Student: A tryptophan stands out at this site, just before the phenylalanine that ends the chain. The target is a DUF968 domain-containing protein: MTFLARLKGPMGQKNKAVRGTAEGRRHMARVAQLPCVACHRPGPSEVHHCICGRFGQRKASDTNTIPLCPECHRLGPNAIHQNKRAWVDAHGPDYGFLPLVAAQLNQNDDQILGDWF

The starting design is a 78-residue minibinder: SPPMDMLAYRFGNPVTRAPMRDKVLRMMREGAGGDAEYRRVVDELEAAADAAGDDADELLRLFDEAFDRIRAIKRRNQ

Computed backbone of the complex, before any changes:
């Protein structure tokens, strides 16, 4: 099956483009540099699209992403993709970290600006 | 450059564009102190940025140019 891409809809409908945008790629590049939100291992991290709550029914956009190390993301026995229930029991739903990620990016911006000025 | 990469990210997002523009303008004014030349650069940037509106590429160009002018002023005042 190689039929990837004849998405024929109106490409001007930005509300439908949840992934693959320039904005999304820039956001994910920044998320990838952050420490794992679960274990705090320094970056770089893998970029995890949220899957809890409503994101289990509707795919998360590229801006609804959090940083996880490989162990917490996919490889460990309690990684969110190996045992979502255990991960959620330990950490809460993954989308609960979205405000922390936004705050960390804002703090990093403030550092960049402060160093410049 | 880190400041320009960060501004490209923030100006490229409609939700953060105006708040970041306003934040950087405020920081520039605070950095100017009593320096009239520096304040004039910030005033010109603010007017041009207002005219640029939602044009993210134009905003980035304007801020990049203003940063260069401010750095030149600081070097001369050292």

What are the comparisons based on?

Tutor: Every structure and outcome here is computed, with none measured in an experiment. Each variant makes one change to the baseline, the best binder design so far.

Student: Does P14N bring about stronger binding than the start?

Tutor: No, predicted binding weakens sharply. The binder's Pro14 sits in a loop and only grazes target Glu23. With asparagine, the binder cannot be placed reliably. So little contact hardly explains the loss, though proline's rigidity may shape the loop.

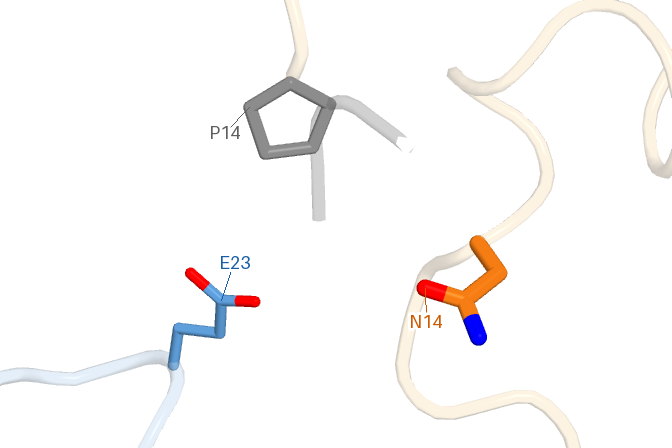
P14N on the earlier pose, with the old side chain gray, the new one orange and target Glu23 blue. Only one of the repeated predictions is pictured each time, with dashes for its possible hydrogen bonds; only those that persist from model to model count as bonds in the text.

Student: How does G31D change binding?

Tutor: It boosts predicted binding and is carried forward. Gly31, in the binder's second helix, has no consistent target contact, whereas aspartate rests against target Phe117. The new side chain may extend the surface around that ring.

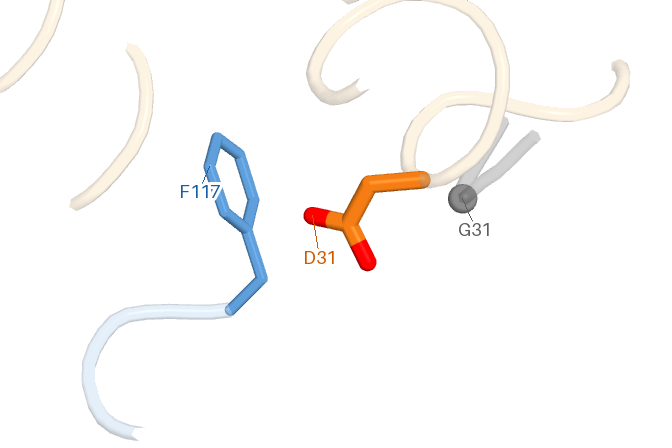
G31D beside target Phe117.

Student: Does Y9D improve binding?

Tutor: No, it makes modelled binding far worse. Tyr9, in the binder's first helix, lies against target Arg26, His27, Arg30 and Leu105, and hydrogen-bonds to His27. Aspartate yields no dependable complex. Its charge might seem suited to the arginines, but it probably cannot replace the ring's reach and surface.

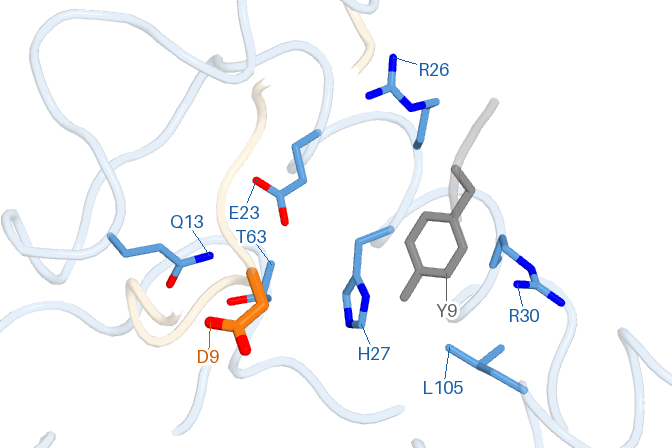
Y9D on the earlier pose, near target Arg26, His27, Arg30 and Leu105.

Student: How would you characterise the impact of R10Y on the bound state?

Tutor: The computed bound state is greatly destabilised. From the first helix, binder Arg10 hydrogen-bonds to target Asn106 and forms a salt bridge with Asp109, despite the target's positive Arg30 nearby. Tyrosine leaves the placement uncertain, plausibly because it cannot reproduce those polar links.

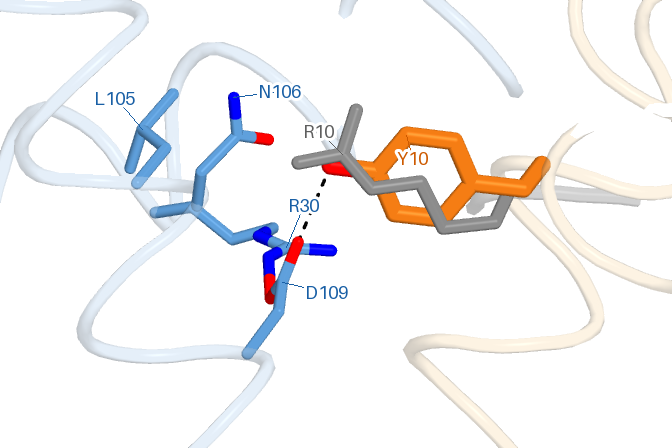
R10Y with target Arg30, Asn106 and Asp109.

Student: Does Y9Q give stronger binding than the baseline?

Tutor: No, predicted binding weakens. Of tyrosine's target partners, glutamine keeps only Arg26, and the binder shifts. Its Arg10 loses the hydrogen bond to target Asn106, and its Met20 leaves target Asp109. New hydrogen bonds join binder Lys23 to Asn106 and binder Lys74 to the backbone of target Phe117, which may cushion the loss.

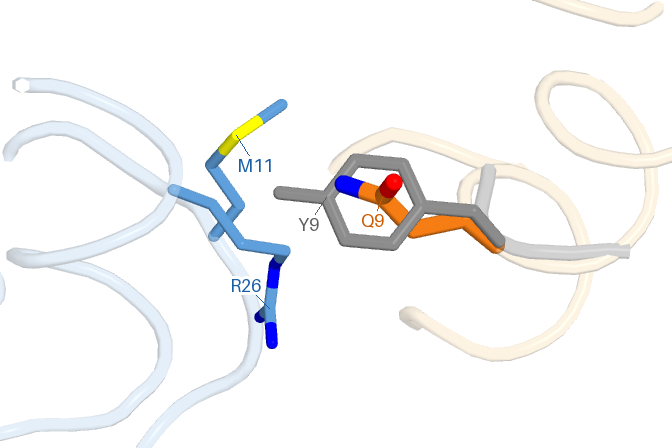
Y9Q near target Met11 and Arg26, with the old binder laid onto the new pose.

Student: Briefly, what does M6D do to binding?

Tutor: It severely erodes expected binding. Met6, in the binder's first helix, nestles against target Asp109, Ile112 and Leu113. No reliable arrangement emerges with aspartate, which probably gives up hydrophobic contact while bringing a negative charge toward Asp109.

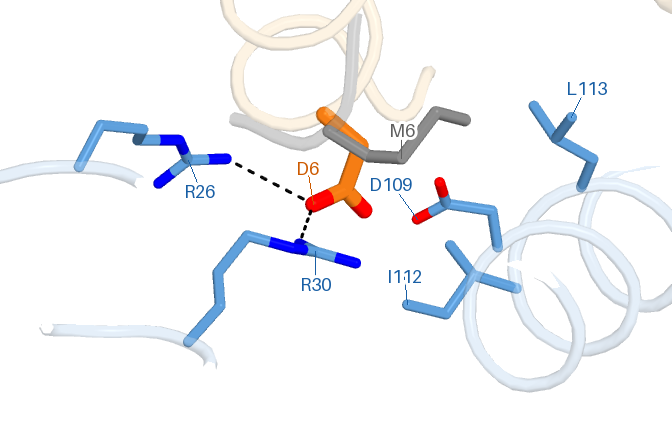
M6D with target Asp109, Ile112 and Leu113.

Student: Does M6W improve binding?

Tutor: No, it is predicted to be much worse, and the binder's position becomes unclear. Tryptophan is hydrophobic, but its broad, rigid rings may not fit where flexible methionine meets target Ile112 and Leu113.

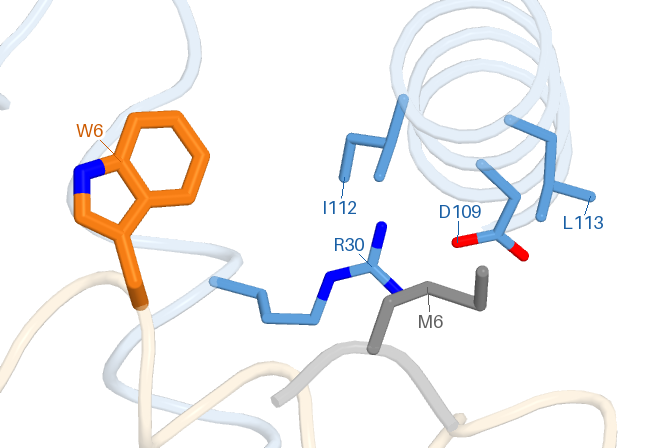
M6W on the earlier pose, near target Asp109, Ile112 and Leu113.

Student: What is the impact of D31A on the bound state?

Tutor: The modelled complex is strongly destabilised. Binder Asp31 touches target Phe117, while the alanine variant has no trustworthy placement. Losing that contact cannot fully explain so large a drop, since the original glycine also lacks it.

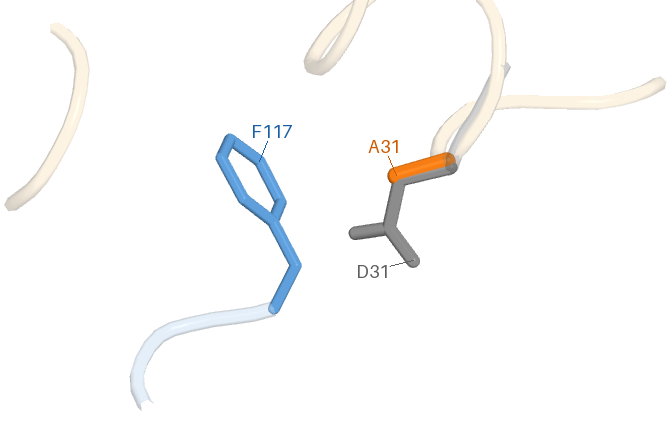
D31A on the earlier pose, beside target Phe117.

Student: Does R10K bring about stronger binding?

Tutor: No, computed binding falls steeply, with no convincing bound arrangement. Lysine keeps the positive charge, so charge alone seems insufficient. Arginine's longer reach and branched tip may be needed to engage target Asn106 and Asp109 together.

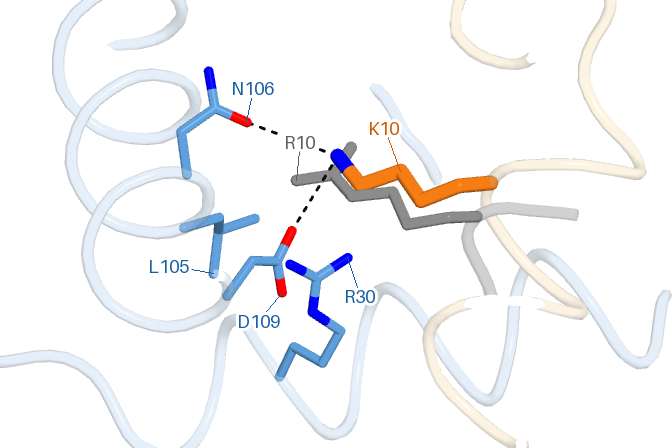
R10K with target Arg30, Asn106 and Asp109.

Student: How does G12Y alter binding?

Tutor: It erodes predicted binding heavily. Gly12, in the binder's first helix, just brushes target Arg26, and tyrosine leaves the complex unresolved. There may be no room for a ring, or the backbone may need glycine's freedom as the helix ends.

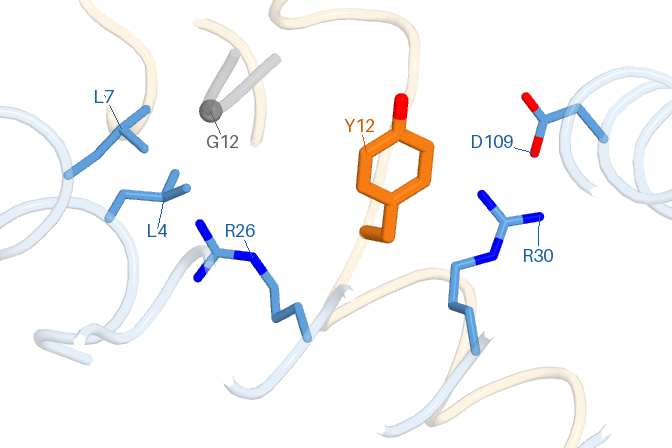
G12Y on the earlier pose, near target Leu4, Leu7, Arg26 and Arg30.

Student: Does Y9M improve binding?

Tutor: No, expected binding is far worse, and no pose can be trusted. Methionine offers neither tyrosine's flat ring against target Arg26 and Arg30 nor its hydroxyl for His27, and both may matter.

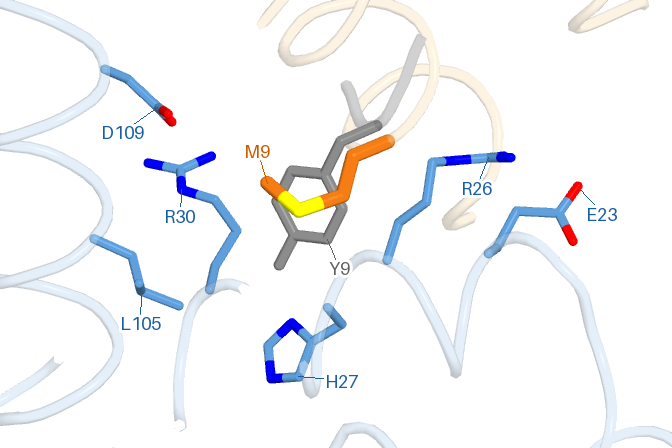
Y9M with target Arg26, His27 and Arg30.

Student: How would you describe the bound state after M6Y?

Tutor: It is greatly destabilised in the prediction, which finds no dependable placement. Like tryptophan, tyrosine may be too bulky and stiff for methionine's place against target Asp109, Ile112 and Leu113.

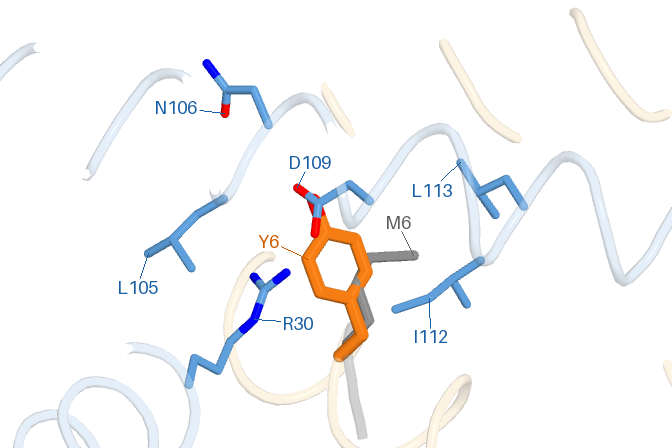
M6Y on the earlier pose, near target Asp109, Ile112 and Leu113.

Student: Does M28W bind more strongly than the baseline?

Tutor: No, modelled binding weakens drastically. Met28, in the binder's second helix, leans on target Phe117. Tryptophan could in principle pair with that ring, but the binder's position becomes uncertain, suggesting that the extra bulk does not fit.

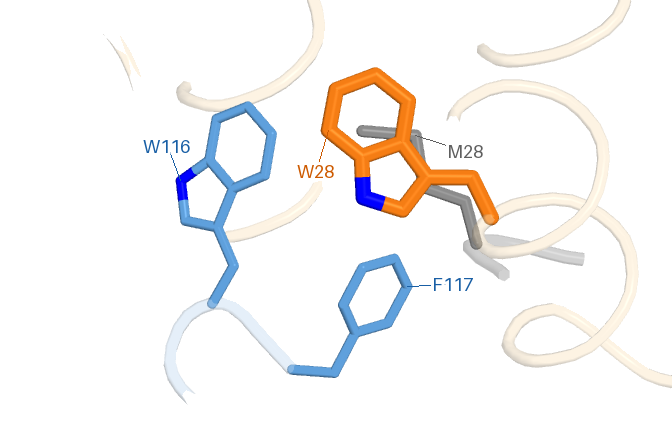
M28W with target Trp116 and Phe117.

Student: How does R71S change binding?

Tutor: It boosts computed binding and joins G31D in the baseline. In the binder's fourth helix, arginine and serine alike only skim target Trp116, so the contacts do not explain the gain.

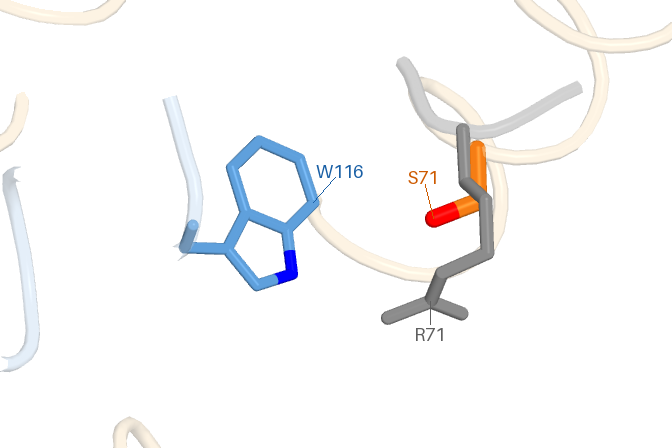
R71S beside target Trp116.

Student: Does D31P improve binding?

Tutor: No, it makes predicted binding much worse. Aspartate's contact with target Phe117 disappears, and proline makes no lasting contact of its own. Lacking a backbone amide hydrogen, it may also disturb the second helix.

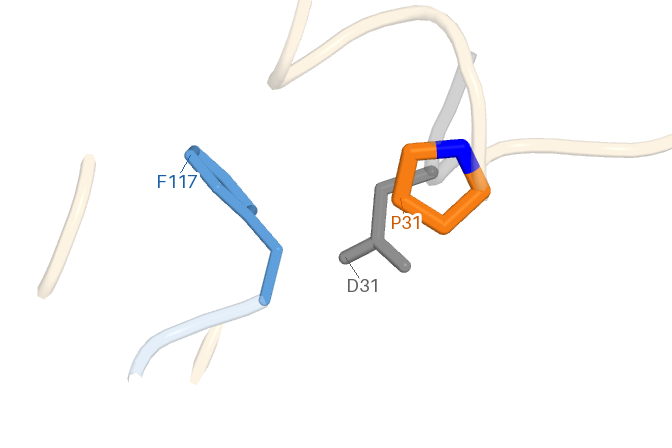
D31P beside target Phe117.

Student: What does N13T do to the bound state?

Tutor: It severely destabilises the modelled complex. The binder's loop residue Asn13 hydrogen-bonds to target Glu23, whereas threonine gives no reliable pose. Its shorter, branched side chain may miss that partner or bend the loop differently.

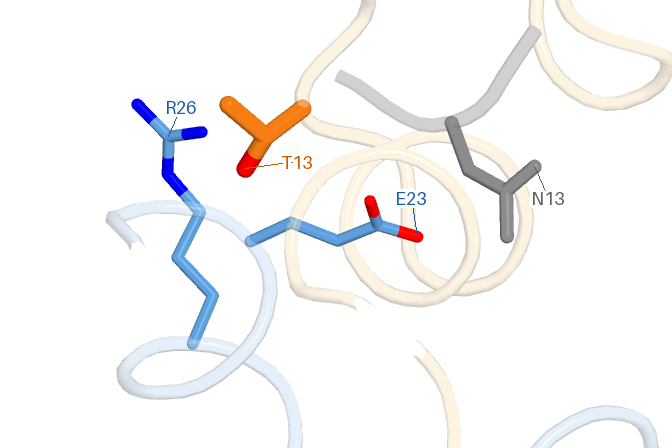
N13T on the earlier pose, near target Glu23 and Arg26.

Student: Does Y9F bring about stronger binding?

Tutor: No, predicted binding weakens greatly. Phenylalanine still lies against target Arg26, His27 and Arg30, but the hydrogen bond to His27 is gone, and binder Pro3 loses contact with target Ile112. Only a hydroxyl is removed, which suggests that its hydrogen bond helps seat the first helix.

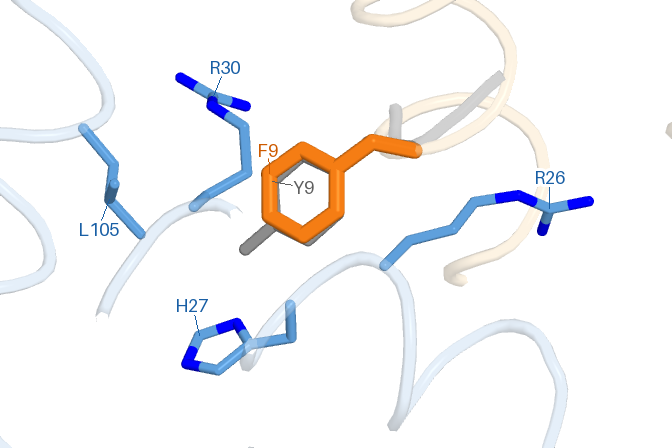
Y9F with target Arg26, His27, Arg30 and Leu105.

Student: How does P3F affect binding?

Tutor: It strengthens expected binding and is kept. Pro3, in the binder's first helix, touches target Ile112 and Trp116, and phenylalanine reaches Leu113 as well. Binder Lys23 also gains contact with Leu113, while binder Val24 loses it. The larger ring probably covers this hydrophobic patch more fully.

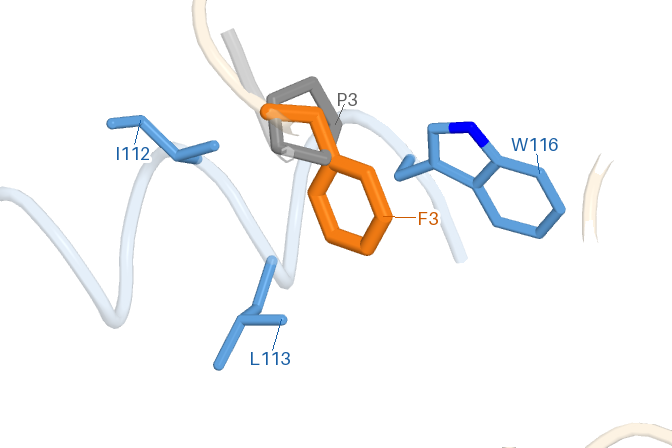
P3F with target Ile112, Leu113 and Trp116.

Student: Does M6F improve binding?

Tutor: No, computed binding is far worse, with no credible placement. Phenylalanine has no polar side-chain group to blame, so its result, alongside those of tyrosine and tryptophan, suggests that rings fit poorly where methionine meets target Asp109, Ile112 and Leu113.

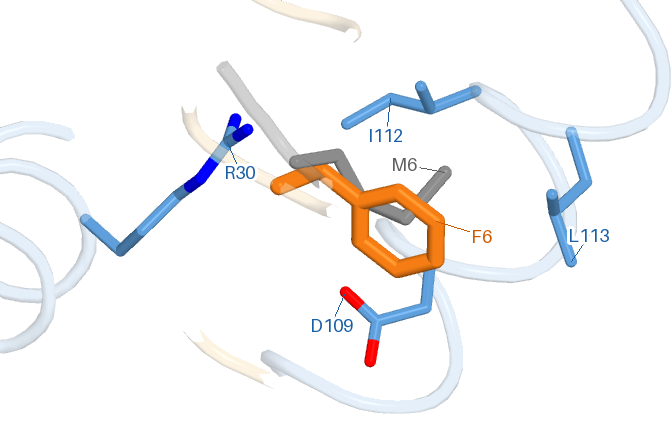
M6F with target Asp109, Ile112 and Leu113.

Student: Which design comes out best overall?

Tutor: The one carrying P3F+G31D+R71S, which is predicted to bind far better than the start and has a confidently modelled interface. Its sequence is: SPFMDMLAYRFGNPVTRAPMRDKVLRMMREDAGGDAEYRRVVDELEAAADAAGDDADELLRLFDEAFDRISAIKRRNQ

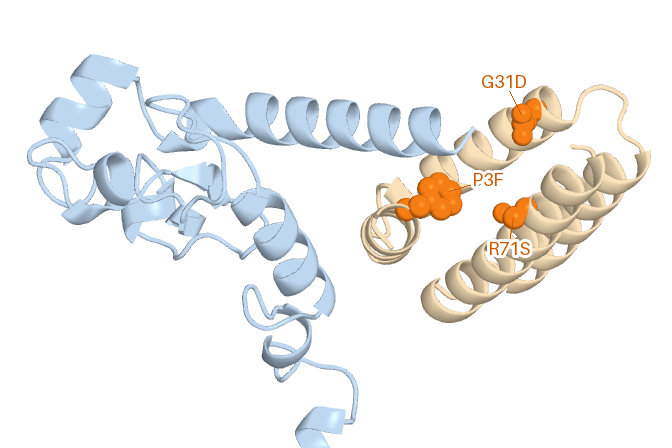
The final complex, with the target pale blue, the binder pale orange and the side chains of P3F+G31D+R71S as orange spheres.

Student: So what does this target want from a binder?

Tutor: The predictions favor precise polar contacts beside a well-covered hydrophobic patch. On the polar side, they favor binder Tyr9, with its ring against the target's arginines and its hydroxyl available to His27, and binder Arg10, which links target Asn106 and Asp109. Even their close relatives, phenylalanine and lysine, fare badly. Binder Lys23 adds a salt bridge to target Asp110, though no variant tests it.

For the patch of target Ile112, Leu113, Trp116 and Phe117, they favor an aromatic ring at binder position 3, flexible methionines at 6 and 28, and aspartate at 31. The binder's Met27, Phe67 and Ile70 also cover this patch but are untested. At 71, serine is preferred to arginine for no evident reason.

The changes to avoid are rings or a negative charge at 6, tryptophan at 28, and alanine or proline at 31. The predictions also favor leaving the binder's Gly12, Asn13 and Pro14 alone, even though they touch little of the target.